Scientist: A tryptophan stands out on the mostly helical site this antibody Fv faces. The target is flavin reductase from Actinoplanes, possibly just one domain: MTSHEPLWPQGLCAGCGLLWPCEPVVAQLVDEHGLGLPLSAALWKLFDQAAHAVPTAPVLALYEQCIRQPLALAEKLNRGDRR

The starting heavy chain (HC) and light chain (LC) are: VH: DVQLQESGPSLVKPSQTLSLTCSVTGDSISSDDWSWIRKFPGNRLEYMGYVLLNGIIGYNPSLKSRISITRDTSKNQYYLDLNSVTTEDTATYYCANQDGDYWGQGTLVTVSA VL: DIVLTQSPATLSVTPGNSVSLSCRASQSVGNVLHWYQQKSHESPRLLIKYASTLESGIPSRFSGSGSGTDFTLSINSVETEDFGMYFCQQSNSDYATFGGGTKLEIK

Backbone model:
Amino acid sequence: MTSHEPLWPQGLCAGCGLLWPCEPVVAQLVDEHGLGLPLSAALWKLFDQAAHAVPTAPVLALYEQCIRQPLALAEKLNRGDRR
Amino acid sequence: DVQLQESGPSLVKPSQTLSLTCSVTGDSISSDDWSWIRKFPGNRLEYMGYVLLNGIIGYNPSLKSRISITRDTSKNQYYLDLNSVTTEDTATYYCANQDGDYWGQGTLVTVSA
Amino acid sequence: DIVLTQSPATLSVTPGNSVSLSCRASQSVGNVLHWYQQKSHESPRLLIKYASTLESGIPSRFSGSGSGTDFTLSINSVETEDFGMYFCQQSNSDYATFGGGTKLEIK
Repeated sequence: MTSHEPLWPQGLCAGCGLLWPCEPVVAQLVDEHGLGLPLSAALWKLFDQAAHAVPTAPVLALYEQCIRQPLALAEKLNRGDRR
Repeated sequence: DVQLQESGPSLVKPSQTLSLTCSVTGDSISSDDWSWIRKFPGNRLEYMGYVLLNGIIGYNPSLKSRISITRDTSKNQYYLDLNSVTTEDTATYYCANQDGDYWGQGTLVTVSA
Repeated sequence: DIVLTQSPATLSVTPGNSVSLSCRASQSVGNVLHWYQQKSHESPRLLIKYASTLESGIPSRFSGSGSGTDFTLSINSVETEDFGMYFCQQSNSDYATFGGGTKLEIK
């Protein structure tokens, strides 16, 4: 089983090599929390984790990586996946 | 129907503090991320700073010693304070959400003796 | 500090013709590059986000391309309502920055 854990300081997924949180992580969070405020709260916890791991990281870049792009991906997954 | 409206003085004297309010209607400011942007004469835009949903605040380094952004969720407003202004701070000031979907109409602030 | 350089500074065009506007970043911003239009006496209007995603309500004659450091906004068959200022913006750093703008004017 491939683990989708972050590698610091680069912020890449150990399992897939893409920026963390990767699509599998986002999909799992959507499955666990749904959309809306619960998902947002979960992503902000990931933001906090990243900020603690790399305190010198550019703030809006982490915001884009951990919050905005994952929220956009989550909306895309919800539109394309009606189960 | 999210709407943003800037308010504050249109004329400020050099060395004073410029204080602006952004009033938000149609949604809670605690549900989004917010920023201040200004447009100088000559059509140049400058991003001034932000306040994120979780309360993190950041500023353009060129303004860092002079700028303060705060919010009051009970009034559904966020604020800009810019200290020690000079005539070079004359600009139209905009409030906007960080995503850029909602903008206020802008308020011209002139800094003149 | 990421500097965005827009060219040309001014672009004169006859309505009906097509144009391309350039934005170059001083270092990679990935795809986190957005395009705004600002007409006289109006607030900026988001046209394109993430280099190529057209915002709802924006005419399909607008399109964006690029990644990393080189980005292009294209307007196919310019209409009179398209004249005004165009700005690129990145938000993939400590704060956001805007380019210096391109003025699109009637020839």

Colleague: Every structure and every shift in binding here comes from computation rather than measurement. Numbering runs sequentially along each chain, and residues without an HC or LC label belong to the target. Each round mutates the best design so far, the parent sequence.

Scientist: HC L52, in CDR-H2, rests against W44 and Y63. Were the binder to carry L to Y at position 52, how would it fare?

Colleague: Likely far worse than the parent sequence. No reliable pose emerges, so the new contacts are unknown. Tyrosine may be too bulky between those two rings.

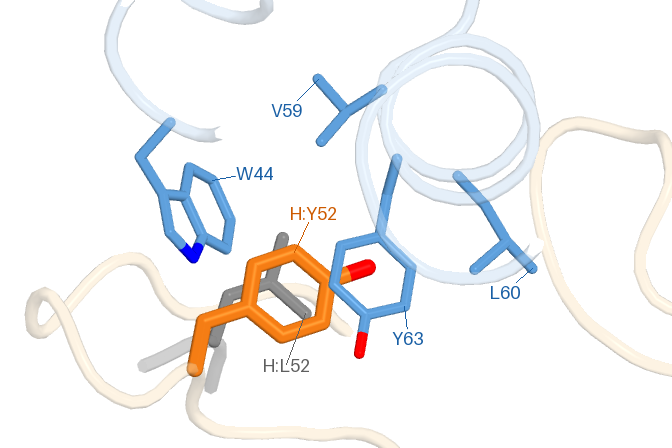
HC L to Y at position 52 near W44 and Y63, with the old side chain gray, the new one orange and target residues blue. Each close-up shows one of several predicted models, with close polar atoms joined by dashes; a bond that most other predictions lack is treated as absent in the text.

Scientist: Nearby, HC Y50 covers V59 and L60. Should I expect Y to I at position 50 to leave binding intact, or change it?

Colleague: Expect a large change for the worse. The complex is uncertain, but isoleucine may lack the reach to cover that hydrophobic pair.

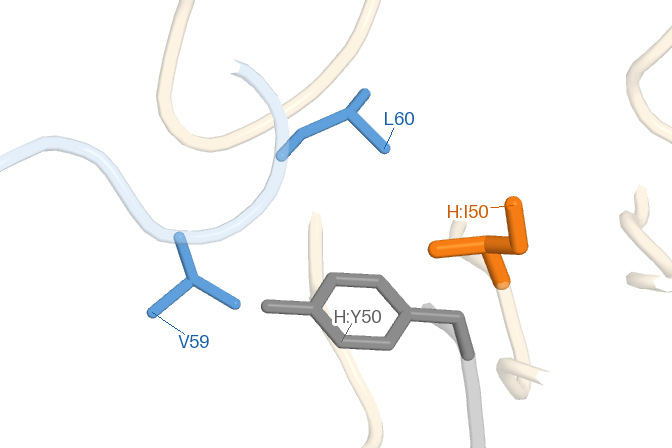
HC Y to I at position 50, with V59 and L60.

Scientist: LC S91, in CDR-L3, hydrogen-bonds to E64. Say whether S to Q at position 91 raises binding.

Colleague: It doesn't; predicted binding is flat, so serine stays. Glutamine bonds to R68 instead, while HC Y50 loses V59 and HC L52 loses W44. The changes may cancel out.

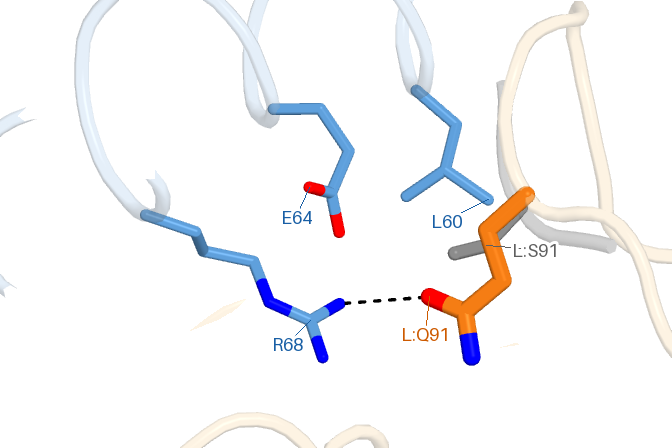
LC S to Q at position 91, with E64 and R68.

Scientist: HC S31, in CDR-H1, has no consistent partner. Could S to N at position 31 give a tighter hold?

Colleague: Yes, a tighter predicted hold, and the mutation joins the parent sequence. Asparagine lies against L37, so its extra length probably extends the interface.

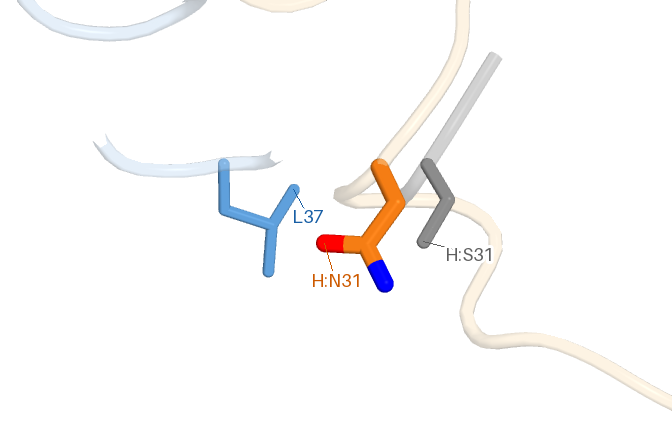
HC S to N at position 31, with L37.

Scientist: HC D33, in CDR-H1, touches and hydrogen-bonds to Y63, and HC Y50 covers V59 and L60. Tell me whether D to P at position 33 with Y to E at position 50 affects binding.

Colleague: It seems to: predicted binding weakens sharply, with no dependable structure. Proline cannot make that hydrogen bond, and glutamate brings charge to a hydrophobic patch. Either or both could be responsible.

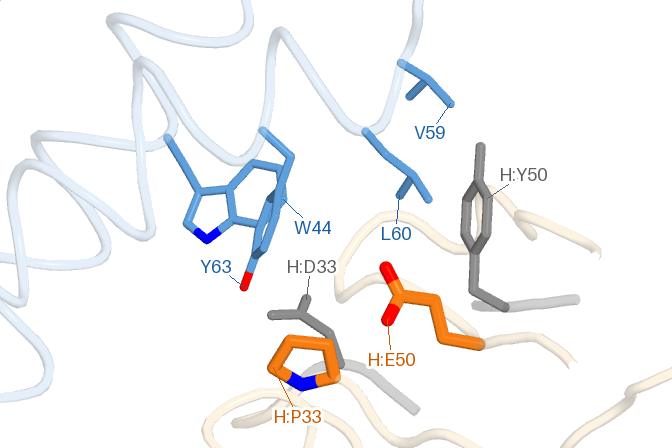
HC D to P at position 33 and Y to E at position 50, with V59, L60 and Y63.

Scientist: HC N54, in CDR-H2, leans on W44. In which direction does N to T at position 54 push binding?

Colleague: Steeply downward, in the prediction. There are no trustworthy contacts to explain it, though threonine's branching might disturb the loop beside W44.

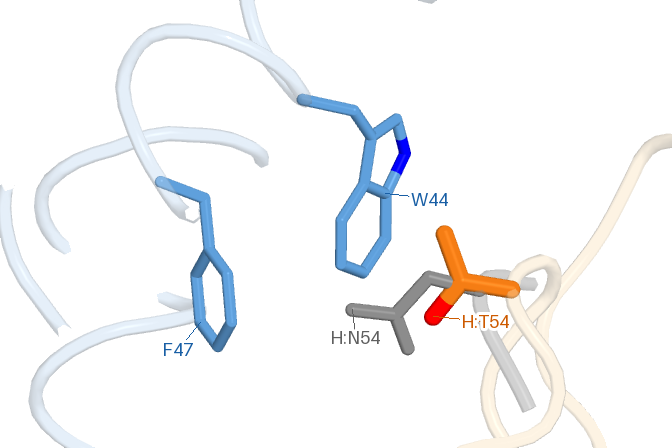
HC N to T at position 54, overlaid on the earlier pose, with W44 and F47.

Scientist: HC Y50 still meets V59 and L60. With HC N31 now present, how would Y to I at position 50 fare?

Colleague: Likely far worse than the parent sequence, again without a settled pose. The gain in CDR-H1 apparently cannot compensate for the missing ring.

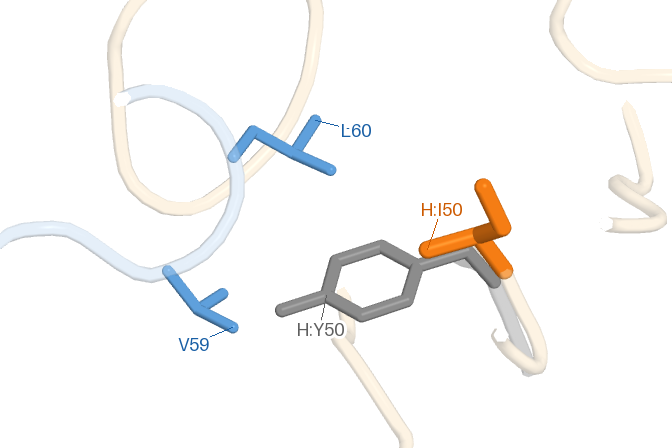
HC Y to I at position 50, beside V59 and L60.

Scientist: HC D99, in CDR-H3, lies against R68 in a salt bridge, and LC S93 bonds backbone to backbone with L60 and A61. Should I expect HC D to M at position 99 plus LC S to K at position 93 to change binding?

Colleague: Expect it to stay intact; neither is kept. Methionine touches R68 and bonds to it through its backbone, while LC H34 and LC Y50 also engage R68, perhaps offsetting the lost bridge. Lysine retains the backbone bonds, which need no serine hydroxyl.

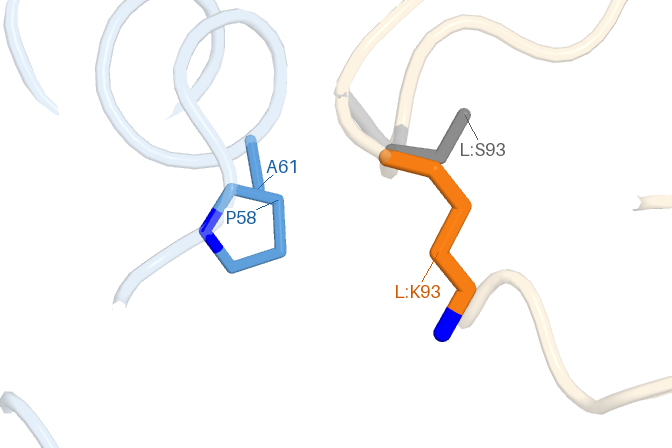
LC S to K at position 93, with P58 and A61.

Scientist: HC L53 sits against W44, and HC D99 pairs with R68. Say whether L to I at position 53 with D to A at position 99 raises binding.

Colleague: It does in the prediction, and both carry forward. Isoleucine stays on W44, while alanine only grazes R68. These contacts don't explain the gain, and neither mutation can take sole credit, but the salt bridge looks dispensable.

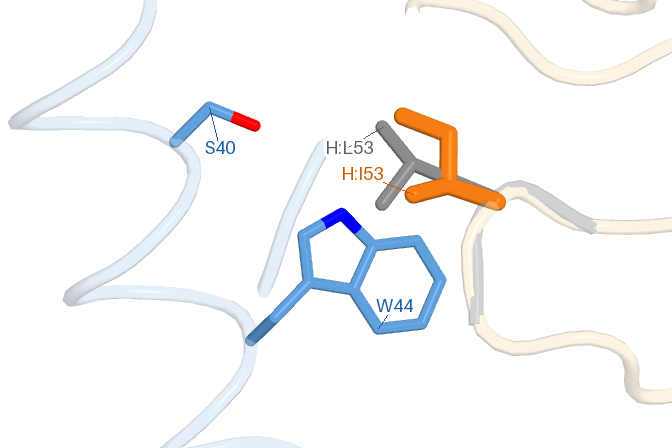
HC L to I at position 53, with S40 and W44.

Scientist: LC Y50, in CDR-L2, hydrogen-bonds to E64 and lies against it and Q69. Could Y to Q at position 50 tighten the hold?

Colleague: Yes, the modelled hold is tighter, making this the parent sequence. Glutamine keeps only Q69, but LC H34 now bonds to E64, the HC A99 backbone bonds to R68, and framework HC Y47 reaches L60. HC L52 loses Y63. A slimmer side chain may let the neighbours settle more favorably.

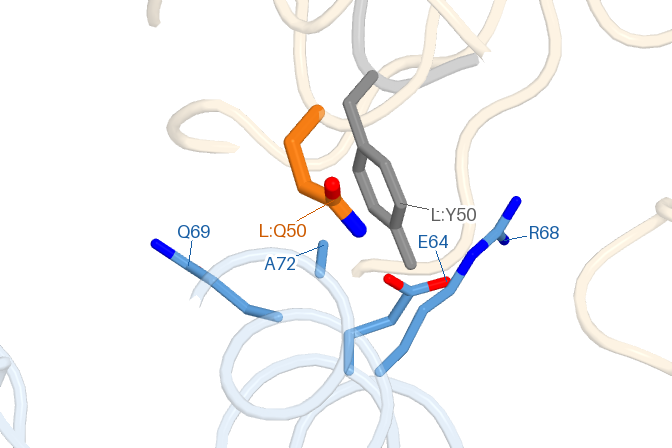
LC Y to Q at position 50, with E64, R68 and Q69.

Scientist: HC L52 still touches W44, and HC A99 has that backbone bond to R68. Tell me whether L to V at position 52 with A to Y at position 99 affects binding.

Colleague: It seems to: computed binding weakens greatly, and the placement is unclear. Valine may fall short of W44, or tyrosine may crowd the helix around R68; their effects can't be separated.

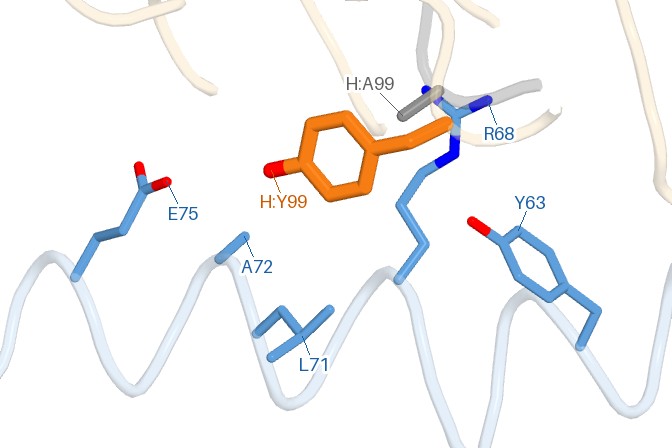
HC A to Y at position 99, with Y63, R68 and A72.

Scientist: LC Y95, in CDR-L3, just brushes L60. Which way does Y to F at position 95 push binding?

Colleague: Nowhere; predicted binding stays put, and tyrosine remains. Phenylalanine also skims L60, though HC Y47 loses its contact there. The hydroxyl probably contributes little.

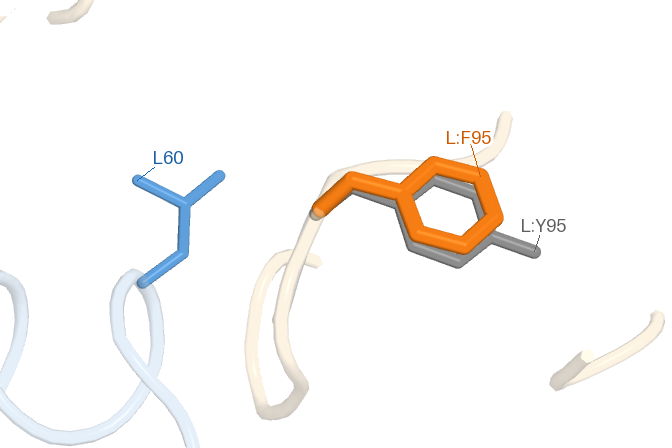
LC Y to F at position 95, with L60.

Scientist: HC D33 still touches and hydrogen-bonds to Y63. How would a binder carrying D to N at position 33 fare?

Colleague: Likely far worse than the parent sequence, with no convincing pose. Asparagine is nearly the same size, which suggests the charged carboxylate matters, perhaps as a stronger acceptor for the Y63 hydroxyl.

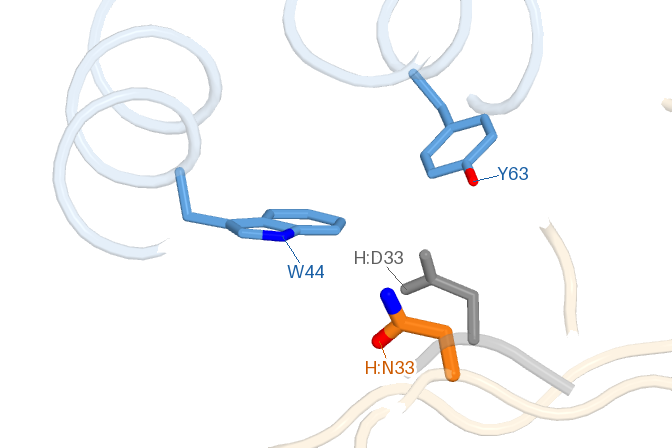
HC D to N at position 33, overlaid on the earlier pose, with W44 and Y63.

Scientist: The HC A99 backbone bonds to R68, while LC D94, in CDR-L3, rests on P58 and bonds to the V59 backbone. Should I expect HC A to D at position 99 plus LC D to L at position 94 to leave binding intact?

Colleague: Expect it to change, much for the worse. The arrangement is unresolved. Earlier designs tolerate HC D99, so I suspect leucine, whose side chain cannot hydrogen-bond, but this round doesn't isolate it.

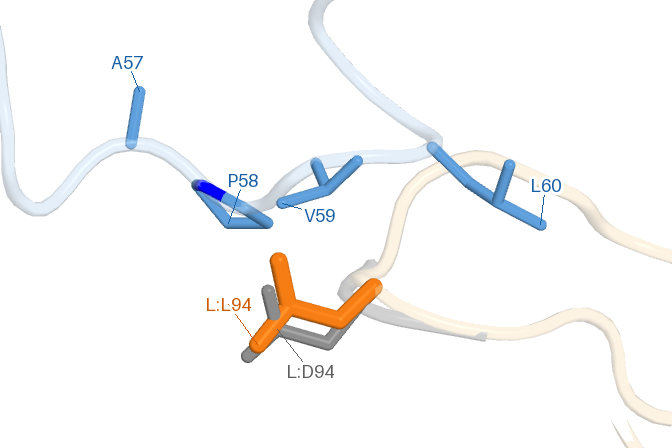
LC D to L at position 94, overlaid on the earlier pose, with P58 and V59.

Scientist: Take HC Y50, over V59 and L60. Say whether Y to T at position 50 raises binding.

Colleague: It doesn't; it lowers predicted binding considerably. Threonine makes no lasting contact and HC Q98 loses L60, although HC L52 regains Y63 and HC I56 reaches V59. Those additions apparently cannot replace the broad ring.

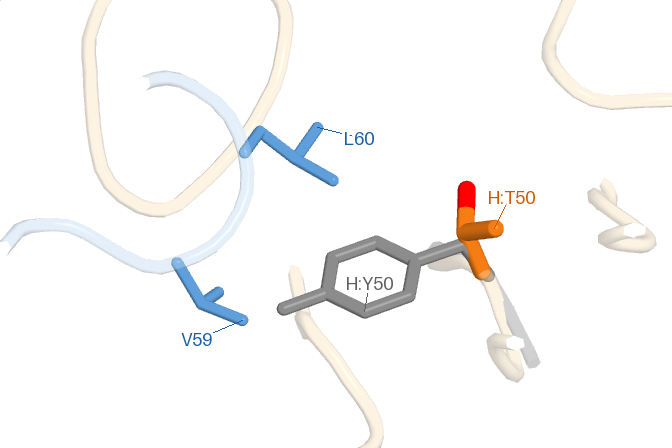
HC Y to T at position 50, with V59 and L60.

Scientist: LC D94 meets P58 and bonds to the V59 backbone. Could D to V at position 94, alone, give a tighter hold?

Colleague: No, a much looser predicted hold. Valine keeps P58 but loses the hydrogen bond. HC Y47 and LC S91 lose L60, and LC S91 also loses its backbone bond with A61. Aspartate probably pins CDR-L3 against this stretch.

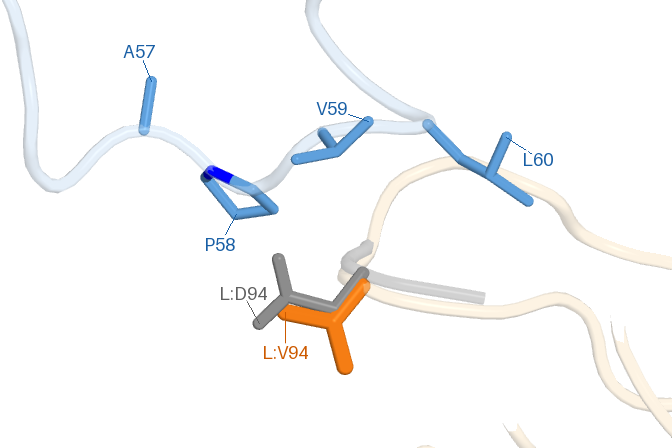
LC D to V at position 94, with P58, V59 and L60.

Scientist: Which design comes out best overall?

Colleague: The one with HC N31, HC I53, HC A99 and LC Q50, predicted to bind far better than the start, with a confidently modelled interface: VH: DVQLQESGPSLVKPSQTLSLTCSVTGDSISNDDWSWIRKFPGNRLEYMGYVLINGIIGYNPSLKSRISITRDTSKNQYYLDLNSVTTEDTATYYCANQAGDYWGQGTLVTVSA VL: DIVLTQSPATLSVTPGNSVSLSCRASQSVGNVLHWYQQKSHESPRLLIKQASTLESGIPSRFSGSGSGTDFTLSINSVETEDFGMYFCQQSNSDYATFGGGTKLEIK

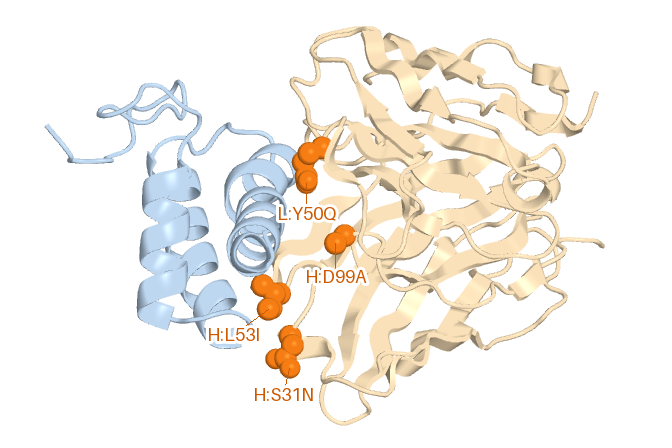
The whole final complex, target pale blue and binder pale orange, with side chains that differ from the start as orange spheres.

Scientist: So what does this target want from a binder?

Colleague: The predictions favor an aromatic HC Y50 over V59 and L60, a carboxylate at HC D33 for Y63, and another at LC D94 for the V59 backbone. Around W44 they favor HC L52 and HC N54, with an aliphatic residue between them. Gains come with HC N31 reaching L37, the slimmer LC Q50 beside Q69, and HC I53 together with the small HC A99. LC positions 91, 93 and 95 appear more forgiving, and R68 seems not to need a salt bridge. The predictions argue against removing the HC Y50 ring, enlarging HC L52, putting threonine at HC position 54, or making either anchoring aspartate neutral.